A helical minibinder against a putative bacterial gamma-glutamylcyclotransferase

The binder covers a patch of short strands and loops on a putative bacterial gamma-glutamylcyclotransferase. This surface mixes hydrophobic side chains with exposed backbone groups and is bordered by arginines. The target chain shown may be one domain of the protein.

Target: MELLFVYGTLQDPAVQQRLIGRIVTGTPDTLEGFFKSSMSMSEGIYPLVIPRHGHEVNGLVLEITLEELLAMDVYETSAYRRVRVPLRSGRETWVYA

Starting binder: HETFEQAKFRLARRVKRILFRIASLGNPSYAPFKWEGQDRFVEVFEAILDASSREALAELERRFDDLLAEMARKYPGPMAEVEAQ

Predicted complex (target, then binder):
């Protein structure tokens, strides 16, 4: 099982159902030392997180299979990179950034 | 060739990668560099997000390159580690 911190559209149960065929009950957590911003593109607004001391991003930790994580990689496209980060809870998770 | 949006995304990604490398530095003696670097590189990143022309992007790229050079002079050790990644 893999842990994924989500702060954008992957929090939406409808998106989860479409991508991995189930809704994952996430647990609240916080990504410290980052702030949430966005980039406007012709096809839409893309949320992103940027390192910045004194800031934080609230979100959910999803517990998913490796297969499900790979499916989410396809959804996130080349716009994001998946990295490992520690969260306020002490959990280390993947995040799309 | 490369569109304005592609150029903007490419430059923004360059700056974001530097910010992530700075954030990943674990040496406690690098704290002054990490605090100043985050503040100054975030300012450039946010200006890129607001850019509306290729000319603005070119100026911001020069500003980013100048900032890299300045930080390398002021903090040669930690900046070398950031750039080596």
């Amino acid at each position: 099982m893999e842990l994924l911190f989500v702060y954008g559209t992957l929090q939406d149960p409808a998106v989860q159902q479409r991508l991995i065929g189930r809704i994952v009950t996430g647990t609240p957590d916080t990504l410290e030392g980052f702030f949430k911003s966005s980039m406007s593109m012709s096809e839409g607004i893309y949320p992103l997180v940027i390192p910045r001391h004194g800031h934080e991003v609230n979100g959910l930790v999803l517990e998913i299979t490796l297969e499900e994580l790979l499916a989410m990689d396809v959804y996130e496209t080349s716009a994001y990179r998946r990295v490992r980060v520690p969260l306020r809870s002490g959990r280390e998770t993947w995040v799309y950034a | 060739h490369e569109t304005f949006e592609q150029a903007k995304f490419r430059l923004a990604r360059r700056v974001k990668r530097i910010l992530f490398r700075i954030a990943s530095l674990g040496n406690p003696s690098y704290a002054p560099f990490k605090w100043e670097g985050q503040d100054r590189f975030v300012e450039v990143f946010e200006a890129i997000l607001d850019a509306s022309s290729r000319e603005a992007l070119a100026e911001l790229e020069r500003r980013f390159d100048d900032l890299l050079a300045e930080m390398a002079r002021k903090y040669p050790g930690p900046m070398a580690e950031v750039e080596a990644q």

Two binder helices make the contacts. The first runs from the target's loop around Met39 across Ile50 to Pro51, while the second lies against the target's Phe35, Leu48, Ile50 and Arg52. All structures here are computed, and every outcome is a predicted shift in binding rather than a measurement. Each design alters the working design, the best so far, and is compared with it.

The first design combines p.Val42Glu and p.Leu49Ile, and computed binding goes down sharply. Binder Val42 had rested on the target's Phe35 and Arg52, and binder Leu49 on the target's Met39. No reliable pose emerges for the variant. A carboxylate beside an aromatic ring could be costly, as could a beta-branched residue in a helix, but the effects cannot be separated.

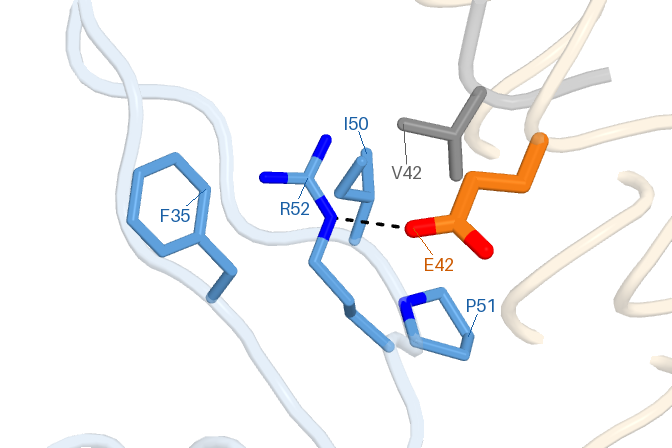
The p.Val42Glu site with target Phe35, Ile50, Pro51 and Arg52, showing the old side chain in gray, the new one in orange and target residues in blue. Each close-up shows one of several predicted models, with close polar atoms joined by dashes; the text follows the consensus of the predictions, so the two can differ.

The change p.Lys16Leu is computed to be unfavorable. The binder's lysine had lain against target Ile50, a seemingly natural partner for leucine, yet the complex can no longer be modelled with confidence. The position may need a polar tip as well as a hydrocarbon stem. The starting binder remains the working design.

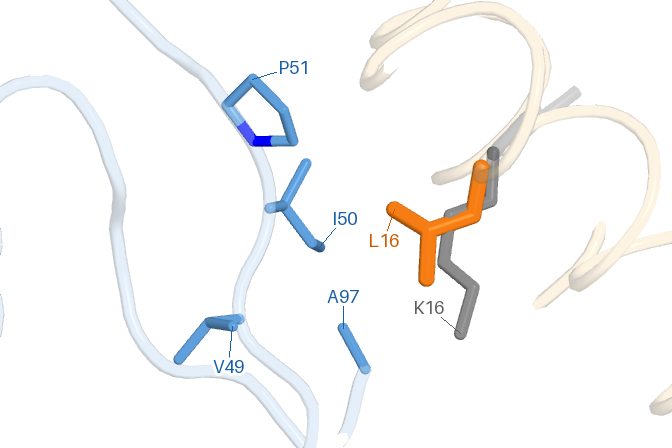
The change p.Lys16Leu beside target Val49, Ile50, Pro51 and Ala97.

With p.Leu49Asn, computed binding goes up. Leucine had only packed against target Met39; asparagine keeps that contact and adds hydrogen bonds to the backbone of target Ser38 and Ser40. Binder Lys8 also reaches the Ser40 backbone, although binder Glu46 loses its salt bridge to target Arg52. A short amide probably suits this loop because it can pair with exposed peptide groups. This becomes the working design.

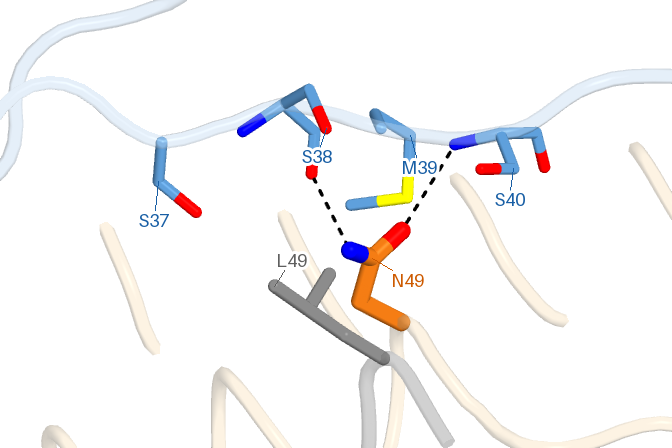
The change p.Leu49Asn beside target Ser37, Ser38, Met39 and Ser40.

Together, p.Arg13Leu and p.Gln38Glu leave computed binding about level. Binder Arg13 had donated a hydrogen bond to the backbone of target Ser78, whereas leucine only grazes target Ala79. Glutamate at binder position 38 retains glutamine's contact with target Arg52 and its hydrogen bonds to target His53. Both changes may be neutral, or they may offset each other. Neither is kept.

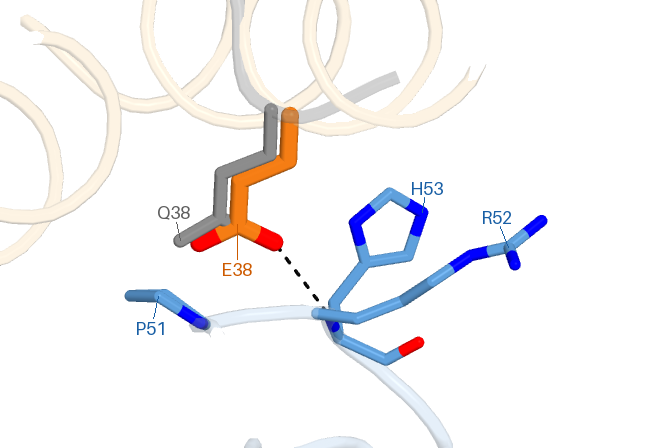
The change p.Gln38Glu beside target Pro51, Arg52 and His53.

The pair p.Lys16Glu and p.Ala23Met is computed to be strongly unfavorable, with no trustworthy pose. In the working design, binder Lys16 touches target Ile50 and hydrogen-bonds to the backbone of target Ala97, while binder Ala23 sits on target Pro51. Glutamate lacks lysine's donor group, and methionine may be too long for the alanine's place. Either could be responsible.

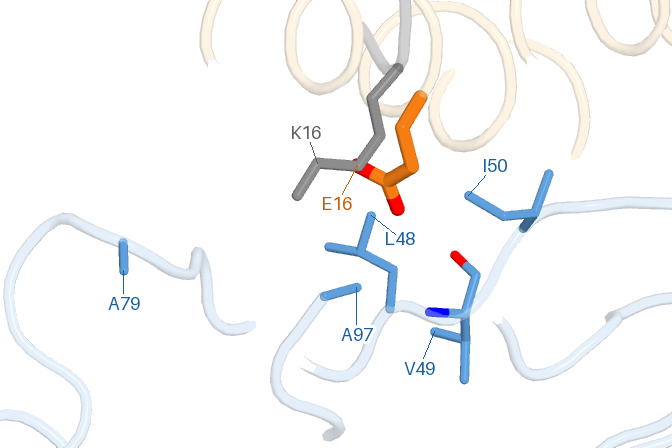
The change p.Lys16Glu beside target Leu48, Val49, Ile50, Ala79 and Ala97.

After p.Leu19Gly, computed binding goes down. The binder's leucine had covered target Pro51, which glycine scarcely reaches. The likely costs are lost hydrophobic contact and a more flexible first helix, so leucine stays.

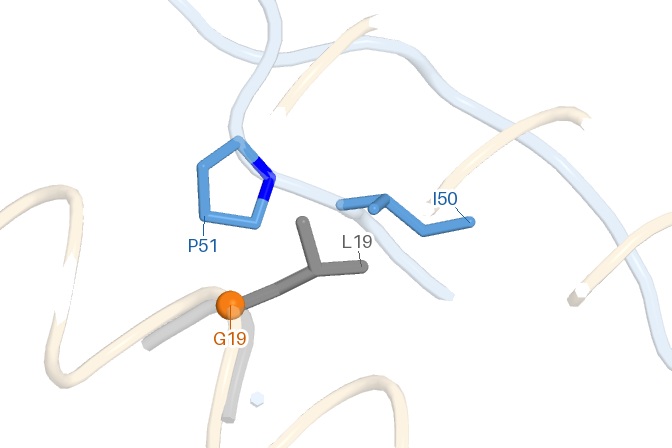
The change p.Leu19Gly beside target Ile50 and Pro51.

The change p.Gly26Pro is computed to be neutral. This position lies in a binder loop, and neither residue makes lasting contact with the target. Proline restricts the backbone far more than glycine, but the loop apparently tolerates it. The working design is unchanged.

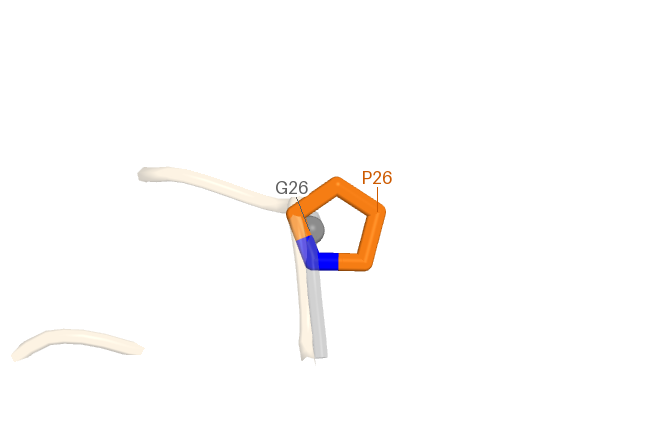
The change p.Gly26Pro, with no target residue near enough to draw.

Computed binding also holds steady with p.Ala31Glu. Neither alanine nor glutamate at this position in the binder's second helix engages the target consistently, so the added charge presumably has no steady partner there. It is not carried forward.

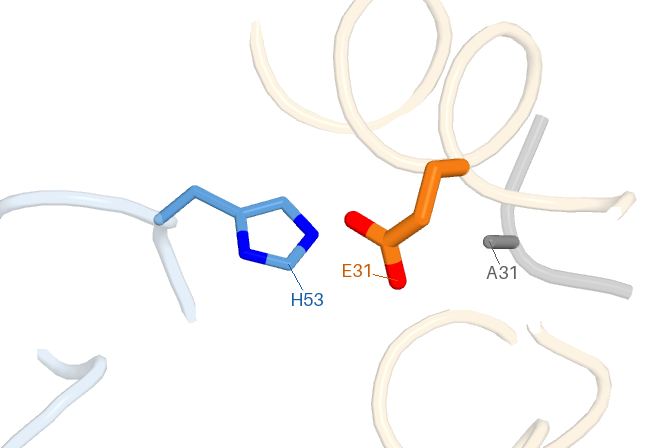
The change p.Ala31Glu with target His53.

The next design pairs p.Glu5Asp with p.Phe20Met, and computed binding is essentially unchanged. The binder's aspartate preserves glutamate's packing on target Met41 and Ser42 and its hydrogen bonds to Ser42, while no longer lying close to the like charge of target Glu43. Methionine preserves phenylalanine's contacts with target Phe34 and Pro51 but loses Ala97. These similar side chains seem to do similar work, and neither is adopted.

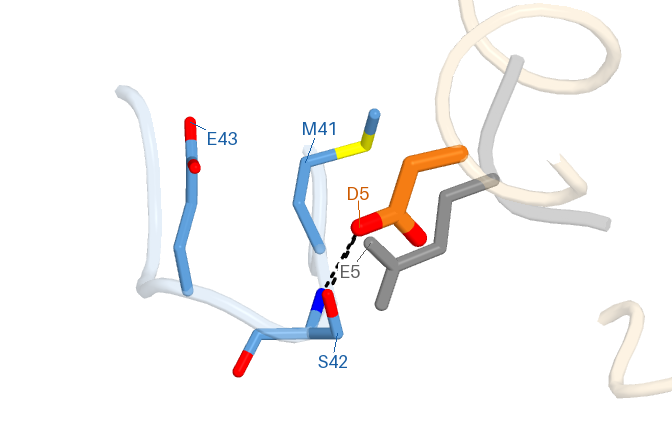
The change p.Glu5Asp beside target Met41, Ser42 and Glu43.

The change p.Glu43Asp makes no appreciable difference to computed binding. Neither acid has a steady target contact from this position in the binder's second helix, so shortening the side chain probably has little to disturb. Glutamate stays.

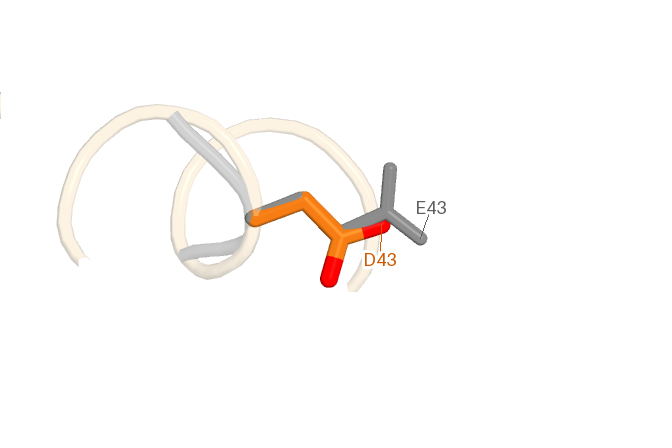
The change p.Glu43Asp, with no target residue in drawing range.

Combining p.Lys16Gln and p.Phe20Asn is computed to be favorable. Binder Gln16 still lies on target Ile50, but hydrogen-bonds to the backbone of target Val49 where lysine had bonded to Ala97. Binder Asn20 keeps only target Pro51, giving up phenylalanine's contacts with Phe34 and Ala97. Binder Phe9 meanwhile gains target Met41 and Leu48. An amide is well suited to a strand edge, and less bulk at position 20 may let the helix settle differently, but credit belongs to the pair. Both enter the working design.

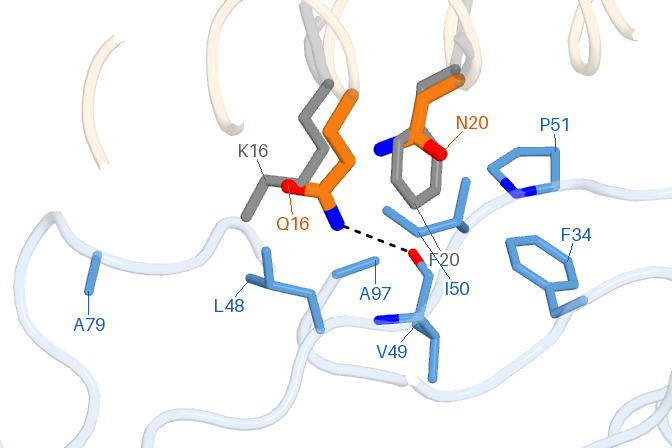
The changes p.Lys16Gln and p.Phe20Asn among target Phe34, Val49, Ile50, Pro51 and Ala97.

With p.Arg13Tyr, computed binding goes down steeply. Binder Arg13 has been hydrogen-bonding to the backbone of target Ala79, and the tyrosine variant yields no dependable pose. A rigid ring may fit poorly where a long, flexible side chain could reach the loop. Arginine is retained.

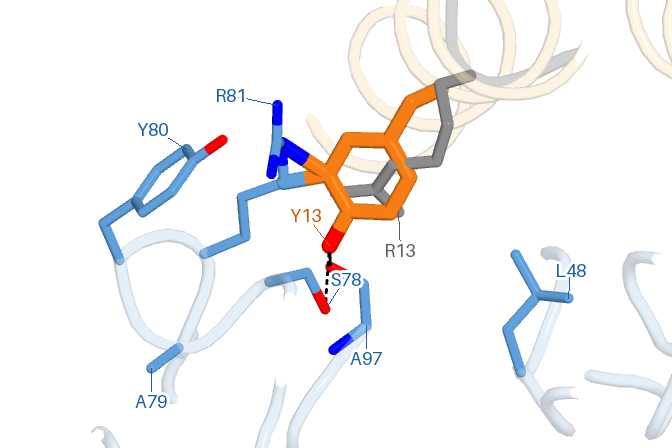
The change p.Arg13Tyr beside target Leu48, Ser78, Ala79, Tyr80 and Arg81.

The change p.Val42Ala is computed to be favorable. Alanine touches target Arg52 just as valine did, and the clearer differences appear along the binder's other helix. Binder Phe9 gains target Ile45, binder Gln16 gains target Leu48, and binder Leu19 moves from target Pro51 to Ile50. Binder Asn20 also loosens from Pro51. The smaller side chain, which favors helices, plausibly lets the binder seat itself more closely on the hydrophobic patch. The working design now carries Ala42.

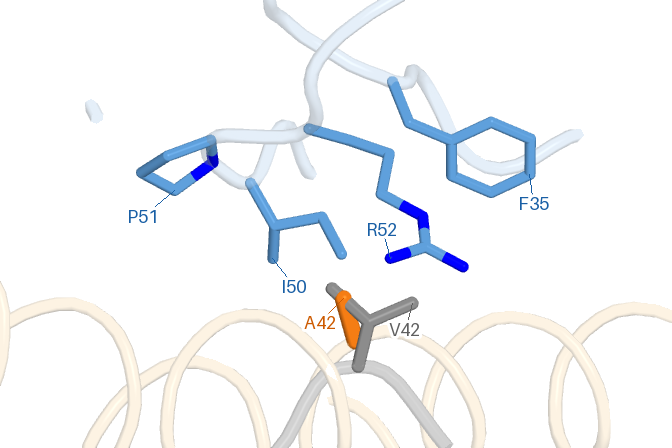
The change p.Val42Ala beside target Phe35, Ile50, Pro51 and Arg52.

When p.Ala12His accompanies p.Glu46Asp, computed binding goes down by a wide margin and the pose becomes uncertain. Binder Ala12 had nestled against target Met39, while binder Glu46 lay on target Phe35 and formed a salt bridge with target Arg52. Histidine could crowd the methionine, and aspartate could fall short of the arginine, but this design does not distinguish the two. Both are dropped.

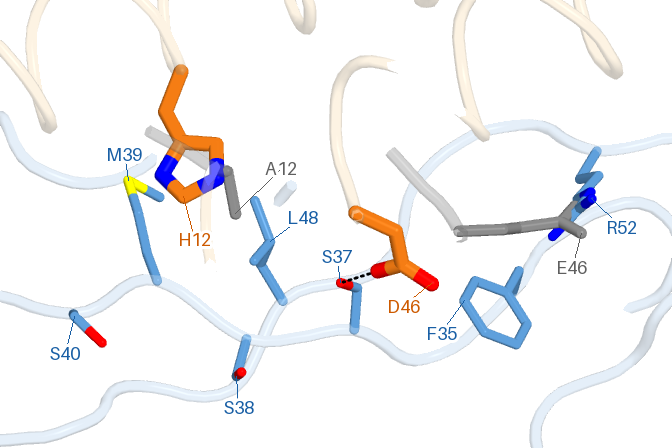
The changes p.Glu46Asp and p.Ala12His among target Phe35, Ser37, Met39, Leu48 and Arg52.

Made alone, p.Arg13Leu is computed to be strongly unfavorable. Both side chains pack against target Leu48, so the local contact does not explain the loss. Elsewhere, binder Phe9 leaves target Ile45, binder Gln16 leaves target Leu48, and binder Asn49 leaves target Phe35. The same leucine was tolerated alongside p.Gln38Glu in an earlier working design, suggesting that the value of arginine depends on its surroundings. It stays in place.

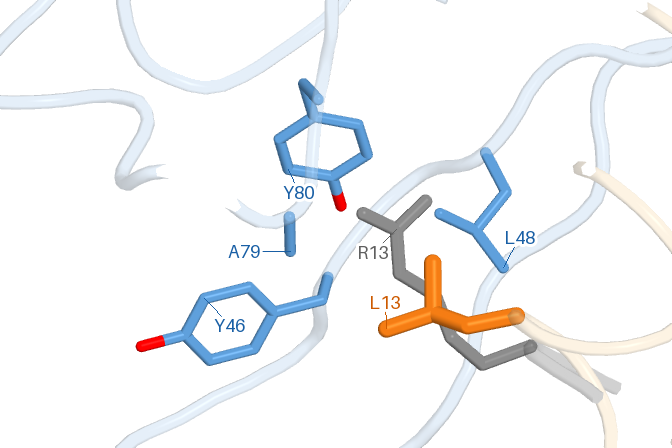
The change p.Arg13Leu beside target Tyr46, Leu48, Ala79 and Tyr80.

For p.Arg13Gln with p.Ala42Val, computed binding goes down markedly. Binder Gln13 trades arginine's packing on target Leu48 for a hydrogen bond to the backbone of target Ala79, and valine touches target Phe35 as well as Arg52. Binder Phe9, Gln16 and Leu19 lose the contacts that arrived with alanine. That reversal fits a preference for a small residue at position 42, though glutamine may share in the loss. Neither change is kept.

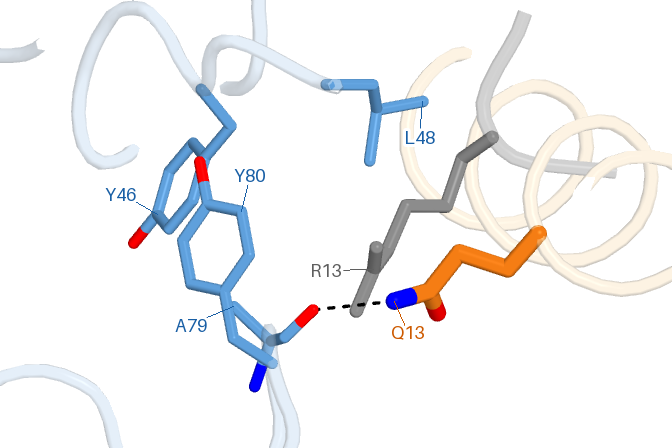
The change p.Arg13Gln beside target Tyr46, Leu48, Ala79 and Tyr80.

In the current background, p.Glu43Asp is computed to be neutral. The binder's glutamate only brushes target Arg52, whereas aspartate forms a salt bridge with it. That arginine already pairs with binder Glu46, so another acid may add little. The working design stands.

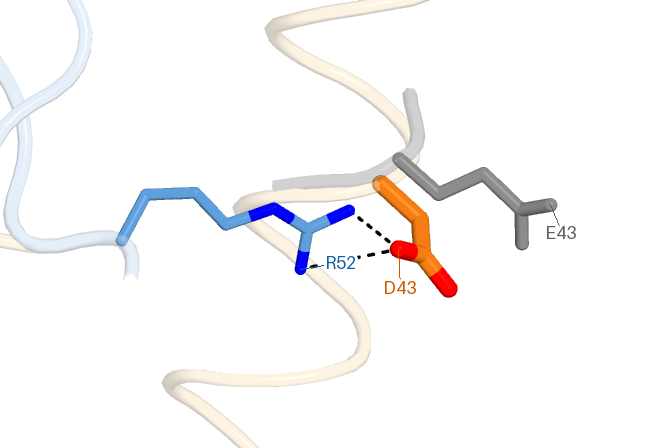
The change p.Glu43Asp beside target Arg52.

The change p.Ala51Ser is computed to be unfavorable. Neither residue makes steady target contact from this binder loop, so direct interactions offer no explanation. Nearby binder Asn49 does lose its contact with target Phe35, which could reflect a disturbance at the end of the second helix. Alanine is retained.

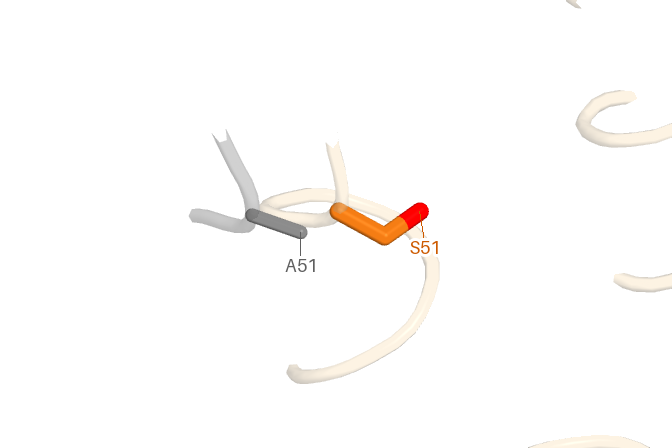
The change p.Ala51Ser, with no target residue close enough to show.

With p.Gln16Lys and p.Asn20Phe, computed binding goes down. Lysine bonds to the backbone of target Ala97, abandoning glutamine's hydrogen bond to target Val49 and its packing on Leu48. Phenylalanine covers target Phe34, Pro51 and Ala97, making far fuller contact than asparagine did. However, the pose shifts, and binder Phe9 loses target Met39, Ile45 and Tyr46. Contact gained at one end of the helix appears to cost packing at the other, and the amide pair stays.

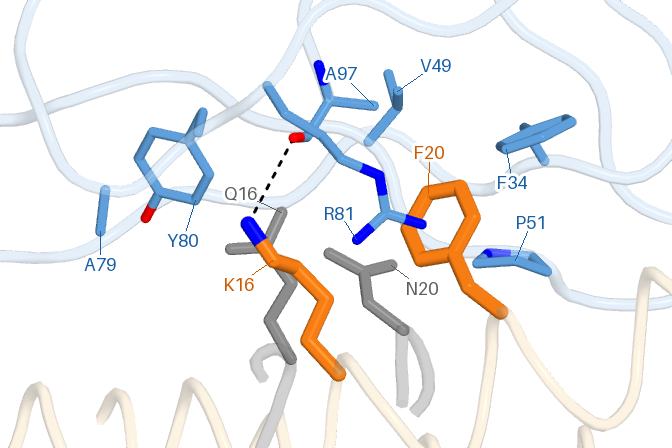
The changes p.Gln16Lys and p.Asn20Phe among target Phe34, Val49, Pro51, Arg81 and Ala97.

The best design overall carries p.Lys16Gln, p.Phe20Asn, p.Val42Ala and p.Leu49Asn. Its computed binding is far above that of the starting binder, and its interface is predicted with confidence.

Final binder: HETFEQAKFRLARRVQRILNRIASLGNPSYAPFKWEGQDRFAEVFEAINDASSREALAELERRFDDLLAEMARKYPGPMAEVEAQ

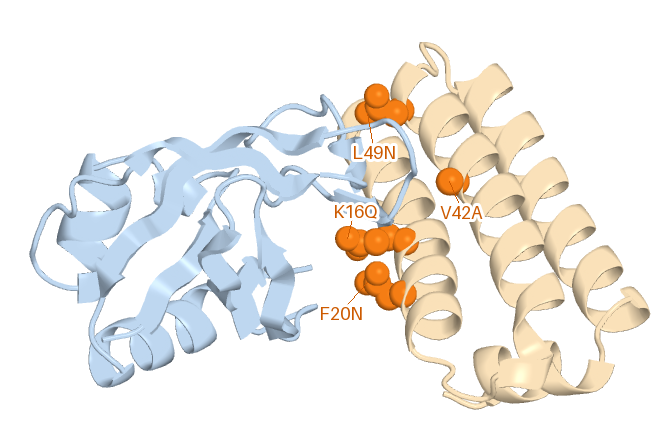
The whole final complex, with the target in pale blue, the binder in pale orange and side chains that differ from the start as orange spheres.

The predictions favor a binder that covers this target's hydrophobic patch and meets its exposed backbone with amides. In the final model, binder Phe9 lies on target Met39, Ile45, Tyr46 and Leu48, and binder Phe45 on target Phe35, Ser37, Leu48 and Ile50, although neither was varied. Binder Leu19 adds hydrophobic cover on Ile50. Binder Asn49 hydrogen-bonds to target Ser38, and binder Gln16, favored together with Asn20, bonds to the backbone of target Val49. Binder Asp39 and Glu46 supply acidic partners for target Arg52.

Elsewhere on the binder, the predictions favor a small residue at position 42, the long, flexible arginine at 13 and alanine at 51. They argue against leucine at 16, glycine at 19 and, in the later backgrounds, tyrosine or leucine at 13. Bulk at 12 or 23, an acid at 16 or 42, isoleucine at 49 and a shorter acid at 46 are suspect, but each was seen only in combination. The changes tried at 26, 31 and 43 matter little. On this surface, predicted binding seems to depend more on how the two helices sit together against the target than on how much any single side chain touches.